# An antibody Fv against a Pasteurellaceae anaerobic benzoate catabolism transcriptional regulator

A site that mixes hydrophobic side chains, charges of both signs and exposed backbone poses a chemical problem: a binder has to cover the nonpolar surface while supplying partners for the polar groups it takes away from water. The helices and adjoining loop examined here formed such a site on the anaerobic benzoate catabolism transcriptional regulator of Pasteurellaceae.

Target sequence, possibly a single domain of the protein: MSILVPFKKWNKENGVKDKVEINKQVGASIAKYRKALGLSQAKVAEILGLSNDAISRMERGKIGLNVERLCEFATLFQCRVSDLITDSSLQPSDQIYQLDRLLNQLDDMERKKLILLIEKMIEWKN

Starting Fv, heavy and light variable domains: VH: EVQLVQSGAEVKKPGSSVKVSCKASGYTFSKYGISWVRQAPGQGLEWMGEISLKKDSIYYAQKFQGRVTITADESTSTAYMELSSLRSEDTAVYYCARHGDMMVVPLYWGQGTLVTVSS VL: NFMLTQPHSVSESPGKTVTISCTRSSGSILLLGIQWYQQRPGSAPTTVIYRNDKRLSGVPDRFSGSIDSSSNSASLTISGLKTEDEADYYCQSFDPFADVNVFGGGTKLTVL

A model of the two together, with the target as the first chain:
């Protein structure tokens, strides 16, 4: 087994880092969508009833966002909450986090089918 | 310029299926989602579902659960909507509409396809 | 889930200004991005306004959109009304909680 770390052990060792990294990546996604839509931080702050400093800190990942706040951004940007999460990063740690969230939306049978599919894709790579 | 050209009008019997096509041009097909919206005679607009090629995801309105299938063919830049088990109340004009950039709402509309369901 | 409610019809004379309302049934209108579509008789819808107040390219500046928190509504305003503006107008938004696109019932604008 080369450099693969068991999924559970990897998450435990990166728990604090994962939380900080997730906040930064979601914040970057919010900034990406805001800029693409031509919205200033001041305008978003006005709409959401927040200070400019609060928006800036959210976008820099200094403040964590709860589900309700994410839904407010998604509504404002007219995108899905999942778009804010999945479009923020392509880093391996973020991809594992994305997988965890997706797996939690599936029942046991659906999870088993997905894992089998992934295994087959890896076999074909070789 | 964004253009969406839909297939021609169809007349169908109850219990059959219809598959409407929507050929896109003037943009990178895989970058944007496409919604399907219908309008019964004299009625308003009703969202049926959408496909996002960028995210490889499909969403259906609950009302059409089990009867609607939305697909796309990237090689021909064409989206499809198939509605099965047709009833007379499915008589409507069916529209495809491309979403806005990074949005999930319709911005550019096809010309519409009249589907008439009658015995 | 929320609904968007529009008046069934409005009318006004050429050259005047008309406003079409779109009221959110539950939750704040301030949290929505509202689209407005124009549908002339026998034609497909076309987008006039997106994201509350942005005109799609090619839409005349006499069309404008706004939102008002006190009435919990969005408005489409058409100034310098022309006979070619006679159409049905639909407001629309996306509901990320229900994961659906929601349309208003439509407003028939008559220009007399």

Residues were numbered sequentially along each chain, not by an antibody scheme. All structures and binding effects were computed, and none was measured. Each step applied one or two edits to the best design so far, termed the template, and was judged against it.

## Heavy CDR3, heavy CDR2 and light CDR3

In step 1, with heavy Val105Ile, predicted affinity stayed about where it was. The edit lengthened a branched hydrophobic side chain in heavy CDR3 by one carbon. Neither the starting design nor the variant could be placed reliably on the target, so no contacts could be compared. The starting design remained the template.

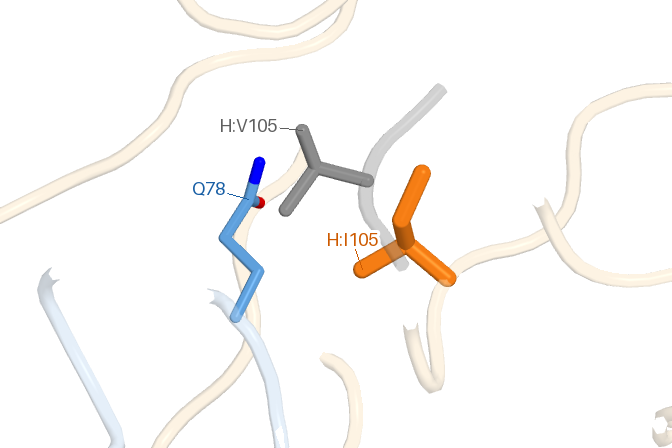
Heavy Val105Ile is shown with target Gln78, with the old side chain in gray, the new one in orange and the target residue in blue. The close-ups each come from a single predicted structure, whose polar contacts are dashed; the text follows the consensus of the predictions, so the two can differ.

Step 2 paired heavy Glu50Gln with light Phe94Trp, and the computed call was worse. One edit removed a negative charge from heavy CDR2, and the other enlarged an aromatic ring in light CDR3. The binding geometry remained uncertain and offered no explanation. Both edits were dropped.

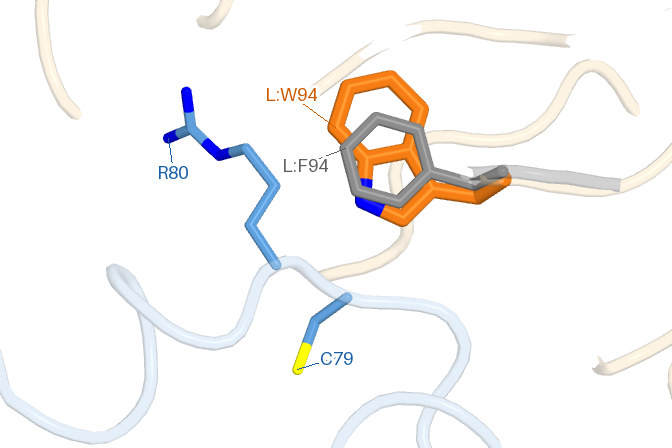
Light Phe94Trp is shown with target Cys79 and Arg80, with the old binder laid onto the new pose.

Step 3, heavy Met102Phe with light Asp99Trp, registered a decline in predicted affinity from the template. Bulky rings replaced a flexible side chain in heavy CDR3 and a small acid in light CDR3. Without a dependable model of either complex, the loss could not be traced to a contact, and neither edit was kept.

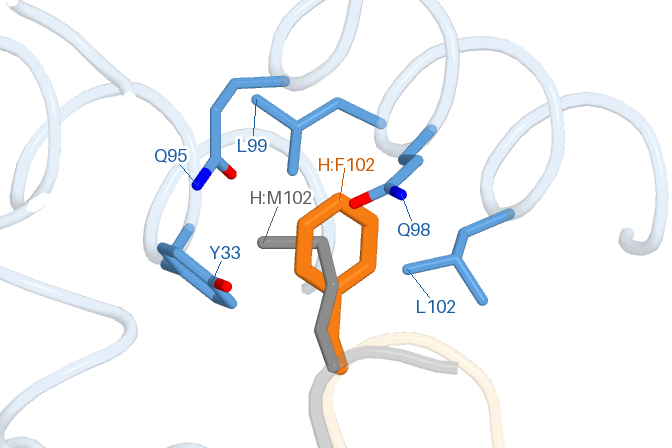
Heavy Met102Phe is shown with target Tyr33, Gln95, Gln98, Leu99 and Leu102, with the old binder laid onto the new pose.

With heavy Met102Leu alone, in step 4, modelled affinity was essentially unchanged. Leucine roughly preserved the size and hydrophobicity of methionine, which may explain the tolerance, although the binder still had no well-defined placement. The template stayed as it was.

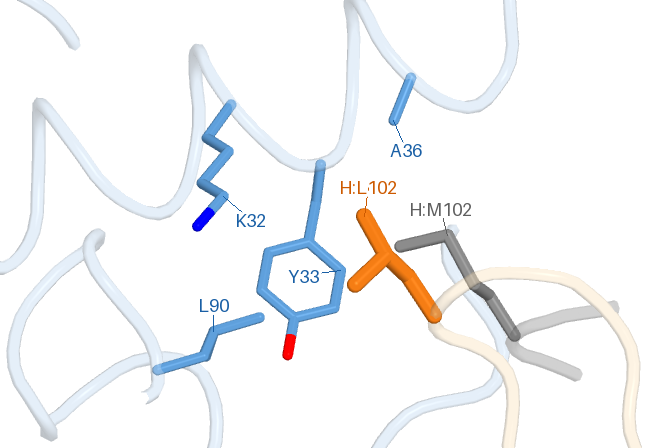
Heavy Met102Leu is shown with target Lys32, Tyr33, Ala36 and Leu90.

## Light CDR1

For light Gly33Gln, in step 5, the prediction was better binding. The complex could now be modelled with confidence. Where glycine had offered no side chain, light Gln33 hydrogen-bonded to the backbone of target Leu76 and lay against target Leu76 and Gln78. Backbone groups near a helix end often lack partners within the helix, so an amide able to reach one plausibly helped anchor the binder. This variant became the template.

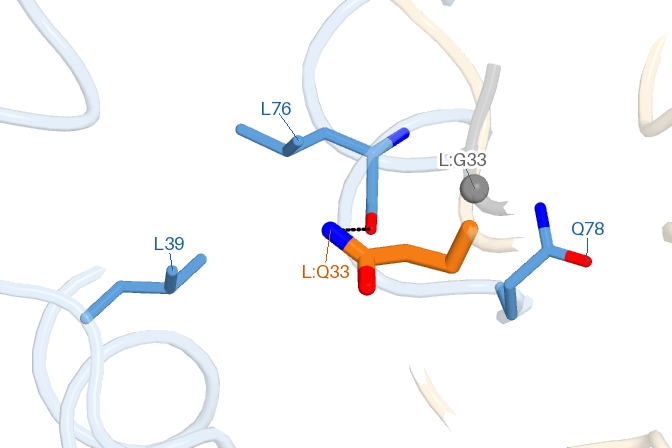
Light Gly33Gln is shown with target Leu39, Leu76 and Gln78.

Step 6, light Leu32Ile with light Asp99Glu, was rated a decline in predicted affinity. In the template, light Leu32 only grazed target Thr75, whereas light Asp99 in CDR3 formed a salt bridge with target Arg80. The variant could not be positioned reliably. The longer acid may have fitted that bridge poorly, or isoleucine's branching near the backbone may have disturbed CDR1. The two effects were not separated, and both edits were discarded.

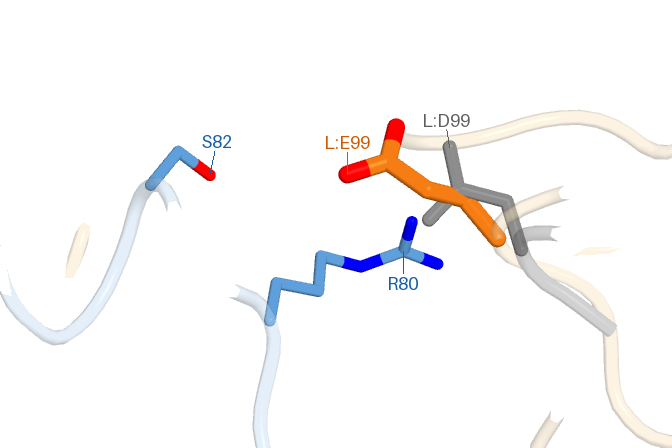
Light Asp99Glu is shown with target Arg80 and Ser82.

With light Leu31Gly, in step 7, predicted affinity rose. The leucine had made only glancing contact with target Ile47, Leu48, Thr75 and Leu76, and glycine still brushed all but Leu48. The binder shifted, giving up a backbone hydrogen bond between light Phe94 and target Gln78 but moving heavy Lys54 away from the like charge of target Lys32. Removing a little-used side chain may have let the loop and the whole Fv settle more favorably. The edit was carried forward.

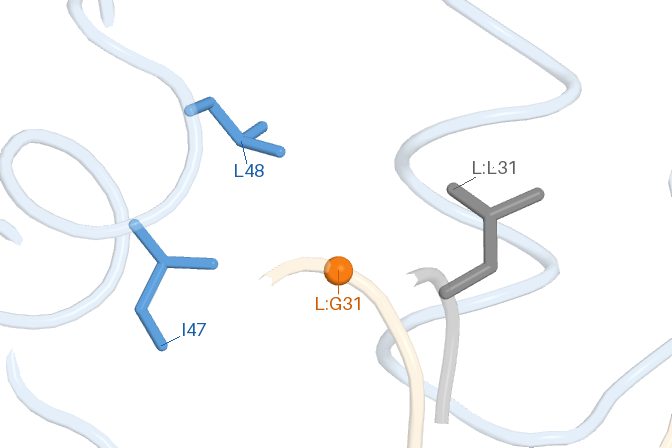
Light Leu31Gly is shown with target Ile47 and Leu48.

Step 8 changed the same position with light Gly31Asp, and the computed call was worse. Aspartate rested against target Thr75 and made a backbone hydrogen bond with target Gln78, but the binder moved. Heavy Val104 lost its backbone-to-backbone hydrogen bond with target Gln78, heavy Val105 lost its packing on that residue, and light Gln33 no longer lay against target Leu76. Heavy Lys54 also returned to the vicinity of target Lys32. The local gains apparently cost more elsewhere, and light Gly31 was retained.

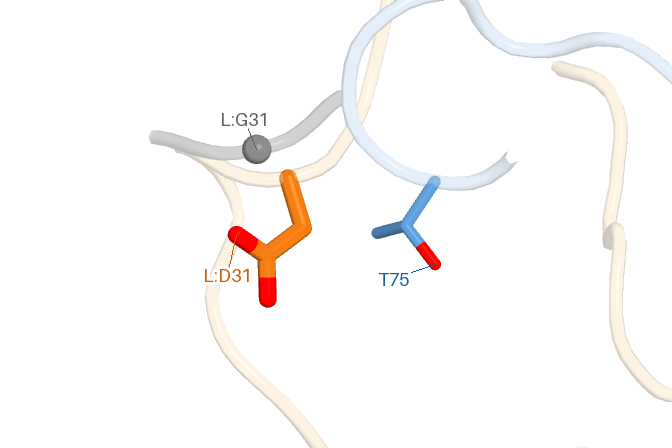
Light Gly31Asp is shown with target Thr75, with the old binder laid onto the new pose.

## Heavy CDR2 and its neighbors

Step 9, heavy Tyr59Asp with light Phe94Asn, registered a large decline in predicted affinity. Both aromatic rings had lain against target Arg80, and light Phe94 had also covered target Cys79. With small polar residues in their place, the model gave no trustworthy arrangement. This suggested that the arginine needed packing surfaces that an extra negative charge could not replace, although neither edit was tested alone. The template was kept.

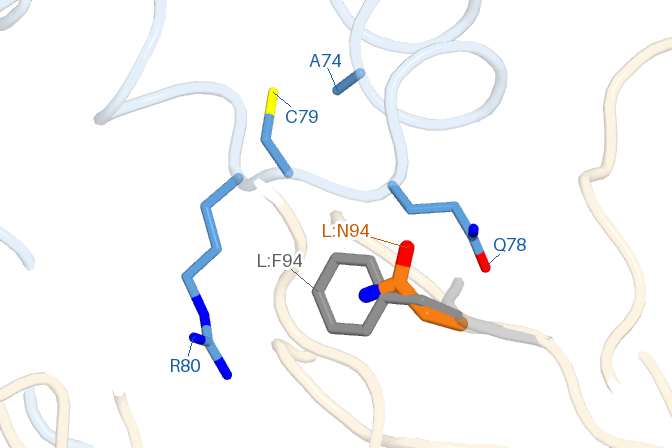
Light Phe94Asn is shown with target Ala74, Gln78, Cys79 and Arg80, with the variant laid onto the earlier design's pose.

With heavy Ile58Thr and heavy Met102Leu, in step 10, expected affinity held about level. Heavy Ile58 had made no stable target contact, and threonine only skimmed target Trp124, Lys125 and Asn126. Heavy Met102 had spanned target Lys32, Tyr33 and Ala36, whereas leucine engaged just Tyr33. In the shifted complex, heavy Lys55 traded packing on target Asp83 for a hydrogen bond to target Ser82. Heavy Lys54 again approached target Lys32, so that pairing alone did not appear to decide outcomes. Neither edit was adopted.

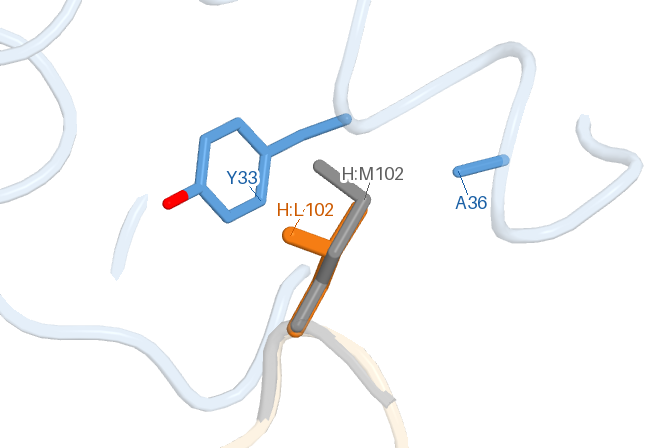
Heavy Met102Leu is shown with target Tyr33 and Ala36, with the old binder laid onto the new pose.

For heavy Lys55Tyr, in step 11, the prediction was far worse binding. The lysine had lain alongside target Asp83 and formed a salt bridge with it, while the tyrosine variant had no reliable binding geometry. Loss of the complementary charge, the bulk of a rigid ring, or both probably accounted for the drop. The lysine stayed.

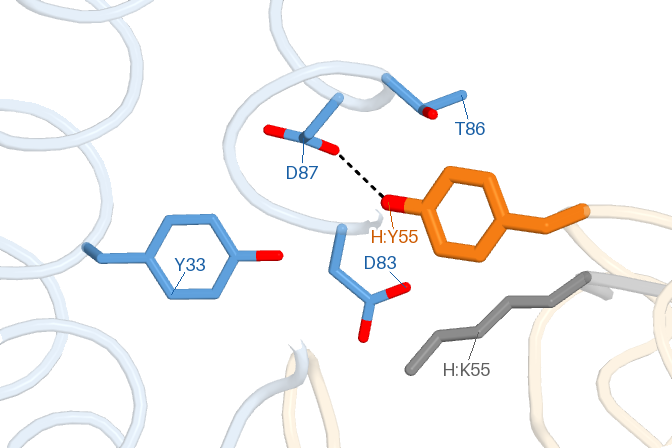
Heavy Lys55Tyr is shown with target Tyr33, Asp83, Thr86 and Asp87.

## Light CDR3 and the surroundings of target Arg80

Step 12, light Pro96Ala with light Phe97Val, was rated a large improvement in predicted affinity over the template. Alanine kept proline's packing against target Ala74 and Thr75 and added a backbone hydrogen bond to Thr75. Valine maintained phenylalanine's contact with target Cys71 using less bulk. As the binder shifted, light Phe94 gained contact with target Gln78, light Gln33 moved its packing from target Leu76 to Leu37, and heavy Lys55 stopped packing against target Asp83.

Unlike proline, alanine has a backbone NH and leaves the chain freer to turn, so a less rigid, less bulky loop may have seated better on this helix. The gain could be assigned only to the pair, and both edits entered the template.

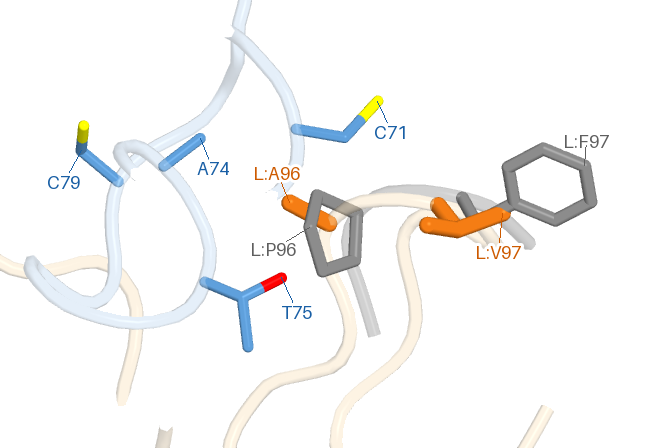
Light Pro96Ala and light Phe97Val are shown with target Cys71, Ala74, Thr75 and Cys79.

With heavy Tyr59Trp, in step 13, computed affinity stayed about the same. Tryptophan lay against target Arg80 as tyrosine had, and heavy Lys55 regained its packing on target Asp83. Either ring seemed to give the arginine an adequate surface, and the template kept tyrosine.

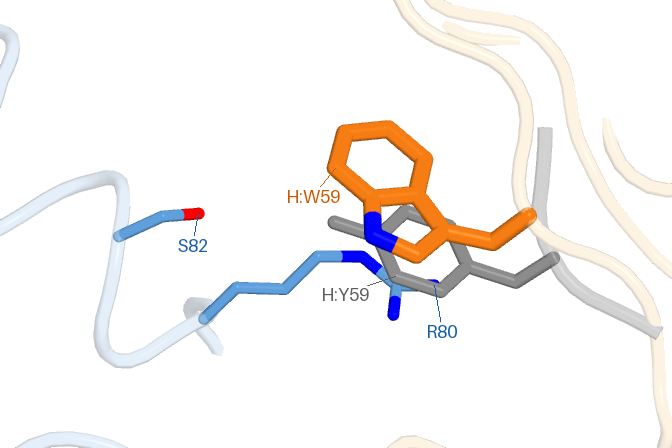
Heavy Tyr59Trp is shown with target Arg80 and Ser82.

Step 14 combined heavy Glu50Tyr with light Ser93Leu, and the computed call was far worse. Tyrosine touched target Arg80 and hydrogen-bonded to it, but the glutamate's salt bridge was gone. Light Ser93 had made faint contact with target Gln78, and leucine found no consistent partner. The binder moved, light Gln33 switched its packing from target Leu37 back to Leu76, and light Arg51 gained a hydrogen bond to the target Leu37 backbone. Neutral contacts probably replaced the charge pair poorly, although the larger leucine may also have distorted light CDR3. Both edits were rejected.

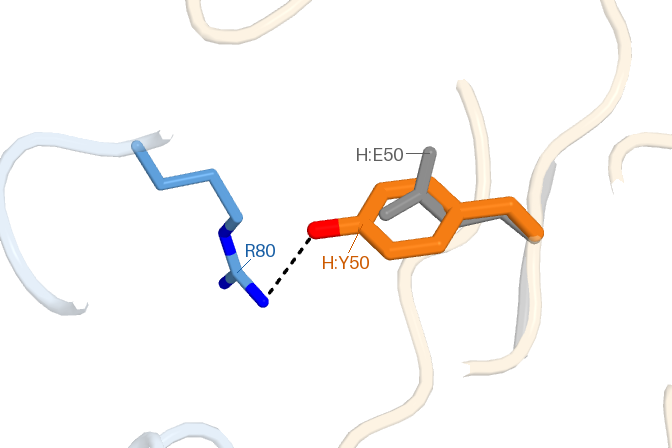
Heavy Glu50Tyr is shown with target Arg80, with the old binder laid onto the new pose.

Step 15, light Arg51Asn with light Asp99Ile, registered a steep decline in predicted affinity. Light Arg51 in CDR2 had rested on target Leu37, and light Asp99 had formed a salt bridge with target Arg80. The variant's placement was too uncertain to assign contacts. Isoleucine could not pair with a charge and asparagine may have been too short to reach the leucine, so either edit could have contributed. Neither was carried forward.

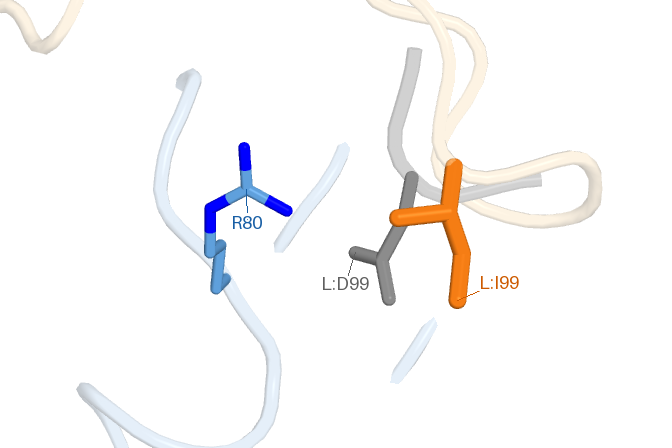
Light Asp99Ile is shown with target Arg80, with the variant laid onto the earlier design's pose.

With heavy Met102Thr and light Asp99Glu, in step 16, predicted affinity fell. Threonine kept contact with target Tyr33 but lost methionine's reach to target Lys32 and Ala36. Glutamate, despite having the same charge as aspartate, lost the salt bridge and only grazed target Arg80. Elsewhere, heavy Lys55 and Met103 gained packing on target Asp83 and Gln78, respectively, and light Arg51 hydrogen-bonded to the backbone of target Leu37, which light Gln33 no longer covered. As in step 6, the acid's length may have mattered, but a second edit again prevented a firm assignment. The template was unchanged.

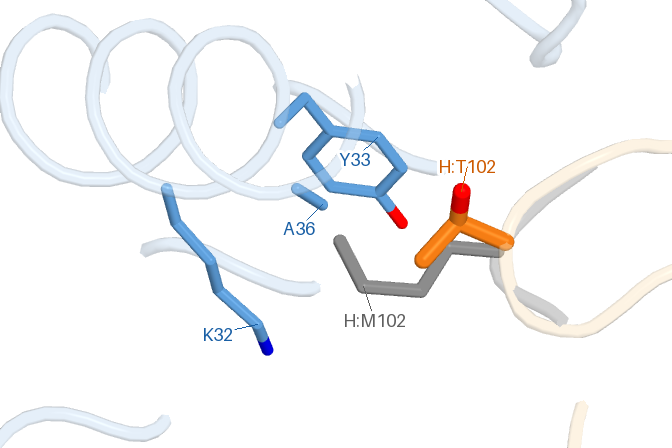
Heavy Met102Thr is shown with target Lys32, Tyr33 and Ala36.

## The assembled interface

The best design overall was the template from step 12, which carried light Leu31Gly, Gly33Gln, Pro96Ala and Phe97Val with an unchanged heavy chain. It was predicted to bind far better than the start, and its interface was modelled with confidence.

Final Fv sequences: VH: EVQLVQSGAEVKKPGSSVKVSCKASGYTFSKYGISWVRQAPGQGLEWMGEISLKKDSIYYAQKFQGRVTITADESTSTAYMELSSLRSEDTAVYYCARHGDMMVVPLYWGQGTLVTVSS VL: NFMLTQPHSVSESPGKTVTISCTRSSGSILGLQIQWYQQRPGSAPTTVIYRNDKRLSGVPDRFSGSIDSSSNSASLTISGLKTEDEADYYCQSFDAVADVNVFGGGTKLTVL

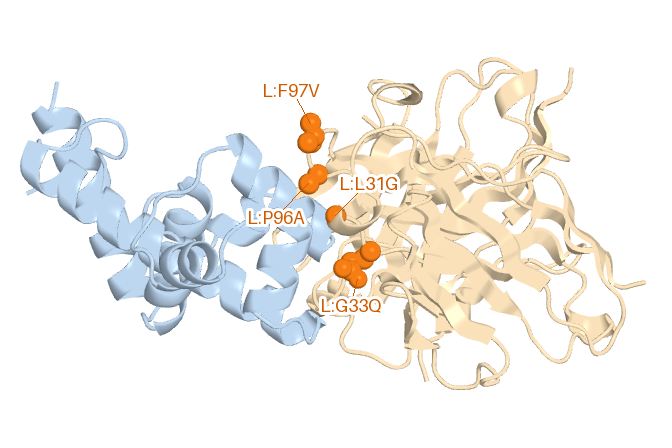
The whole final complex is shown with the target in pale blue, the binder in pale orange and the side chains that differ from the start as orange spheres.

The predictions favored a binder centered on the target loop from Gln78 to Arg80. Target Arg80 took both acidic partners, heavy Glu50 and light Asp99, and aromatic ones, light Phe94 and either tyrosine or tryptophan at heavy position 59. Target Gln78 was held by hydrogen bonds from light Gln35 and the heavy Val104 backbone, while the small hydrophobic side chains of heavy Val104 and Val105 covered target Cys79 and Gln78.

On the flanking helices, the models favored glutamine at light position 33 to reach the target Leu76 backbone, glycine at light position 31, and compact alanine and valine at light positions 96 and 97. Light Arg51 covered target Leu37, and a medium-sized hydrophobic residue, methionine or leucine, suited heavy position 102 beside target Tyr33. Lysine was strongly preferred to tyrosine at heavy position 55, although it was not among the main contacts of the final model.

The predictions disfavored variants that removed or lengthened the acids around target Arg80 or replaced its aromatic partners with small polar residues, though all of that evidence came from paired edits. They also disfavored leucine or aspartate at light position 31, where the aspartate's new local contacts came at the expense of the heavy CDR3 hold on target Gln78.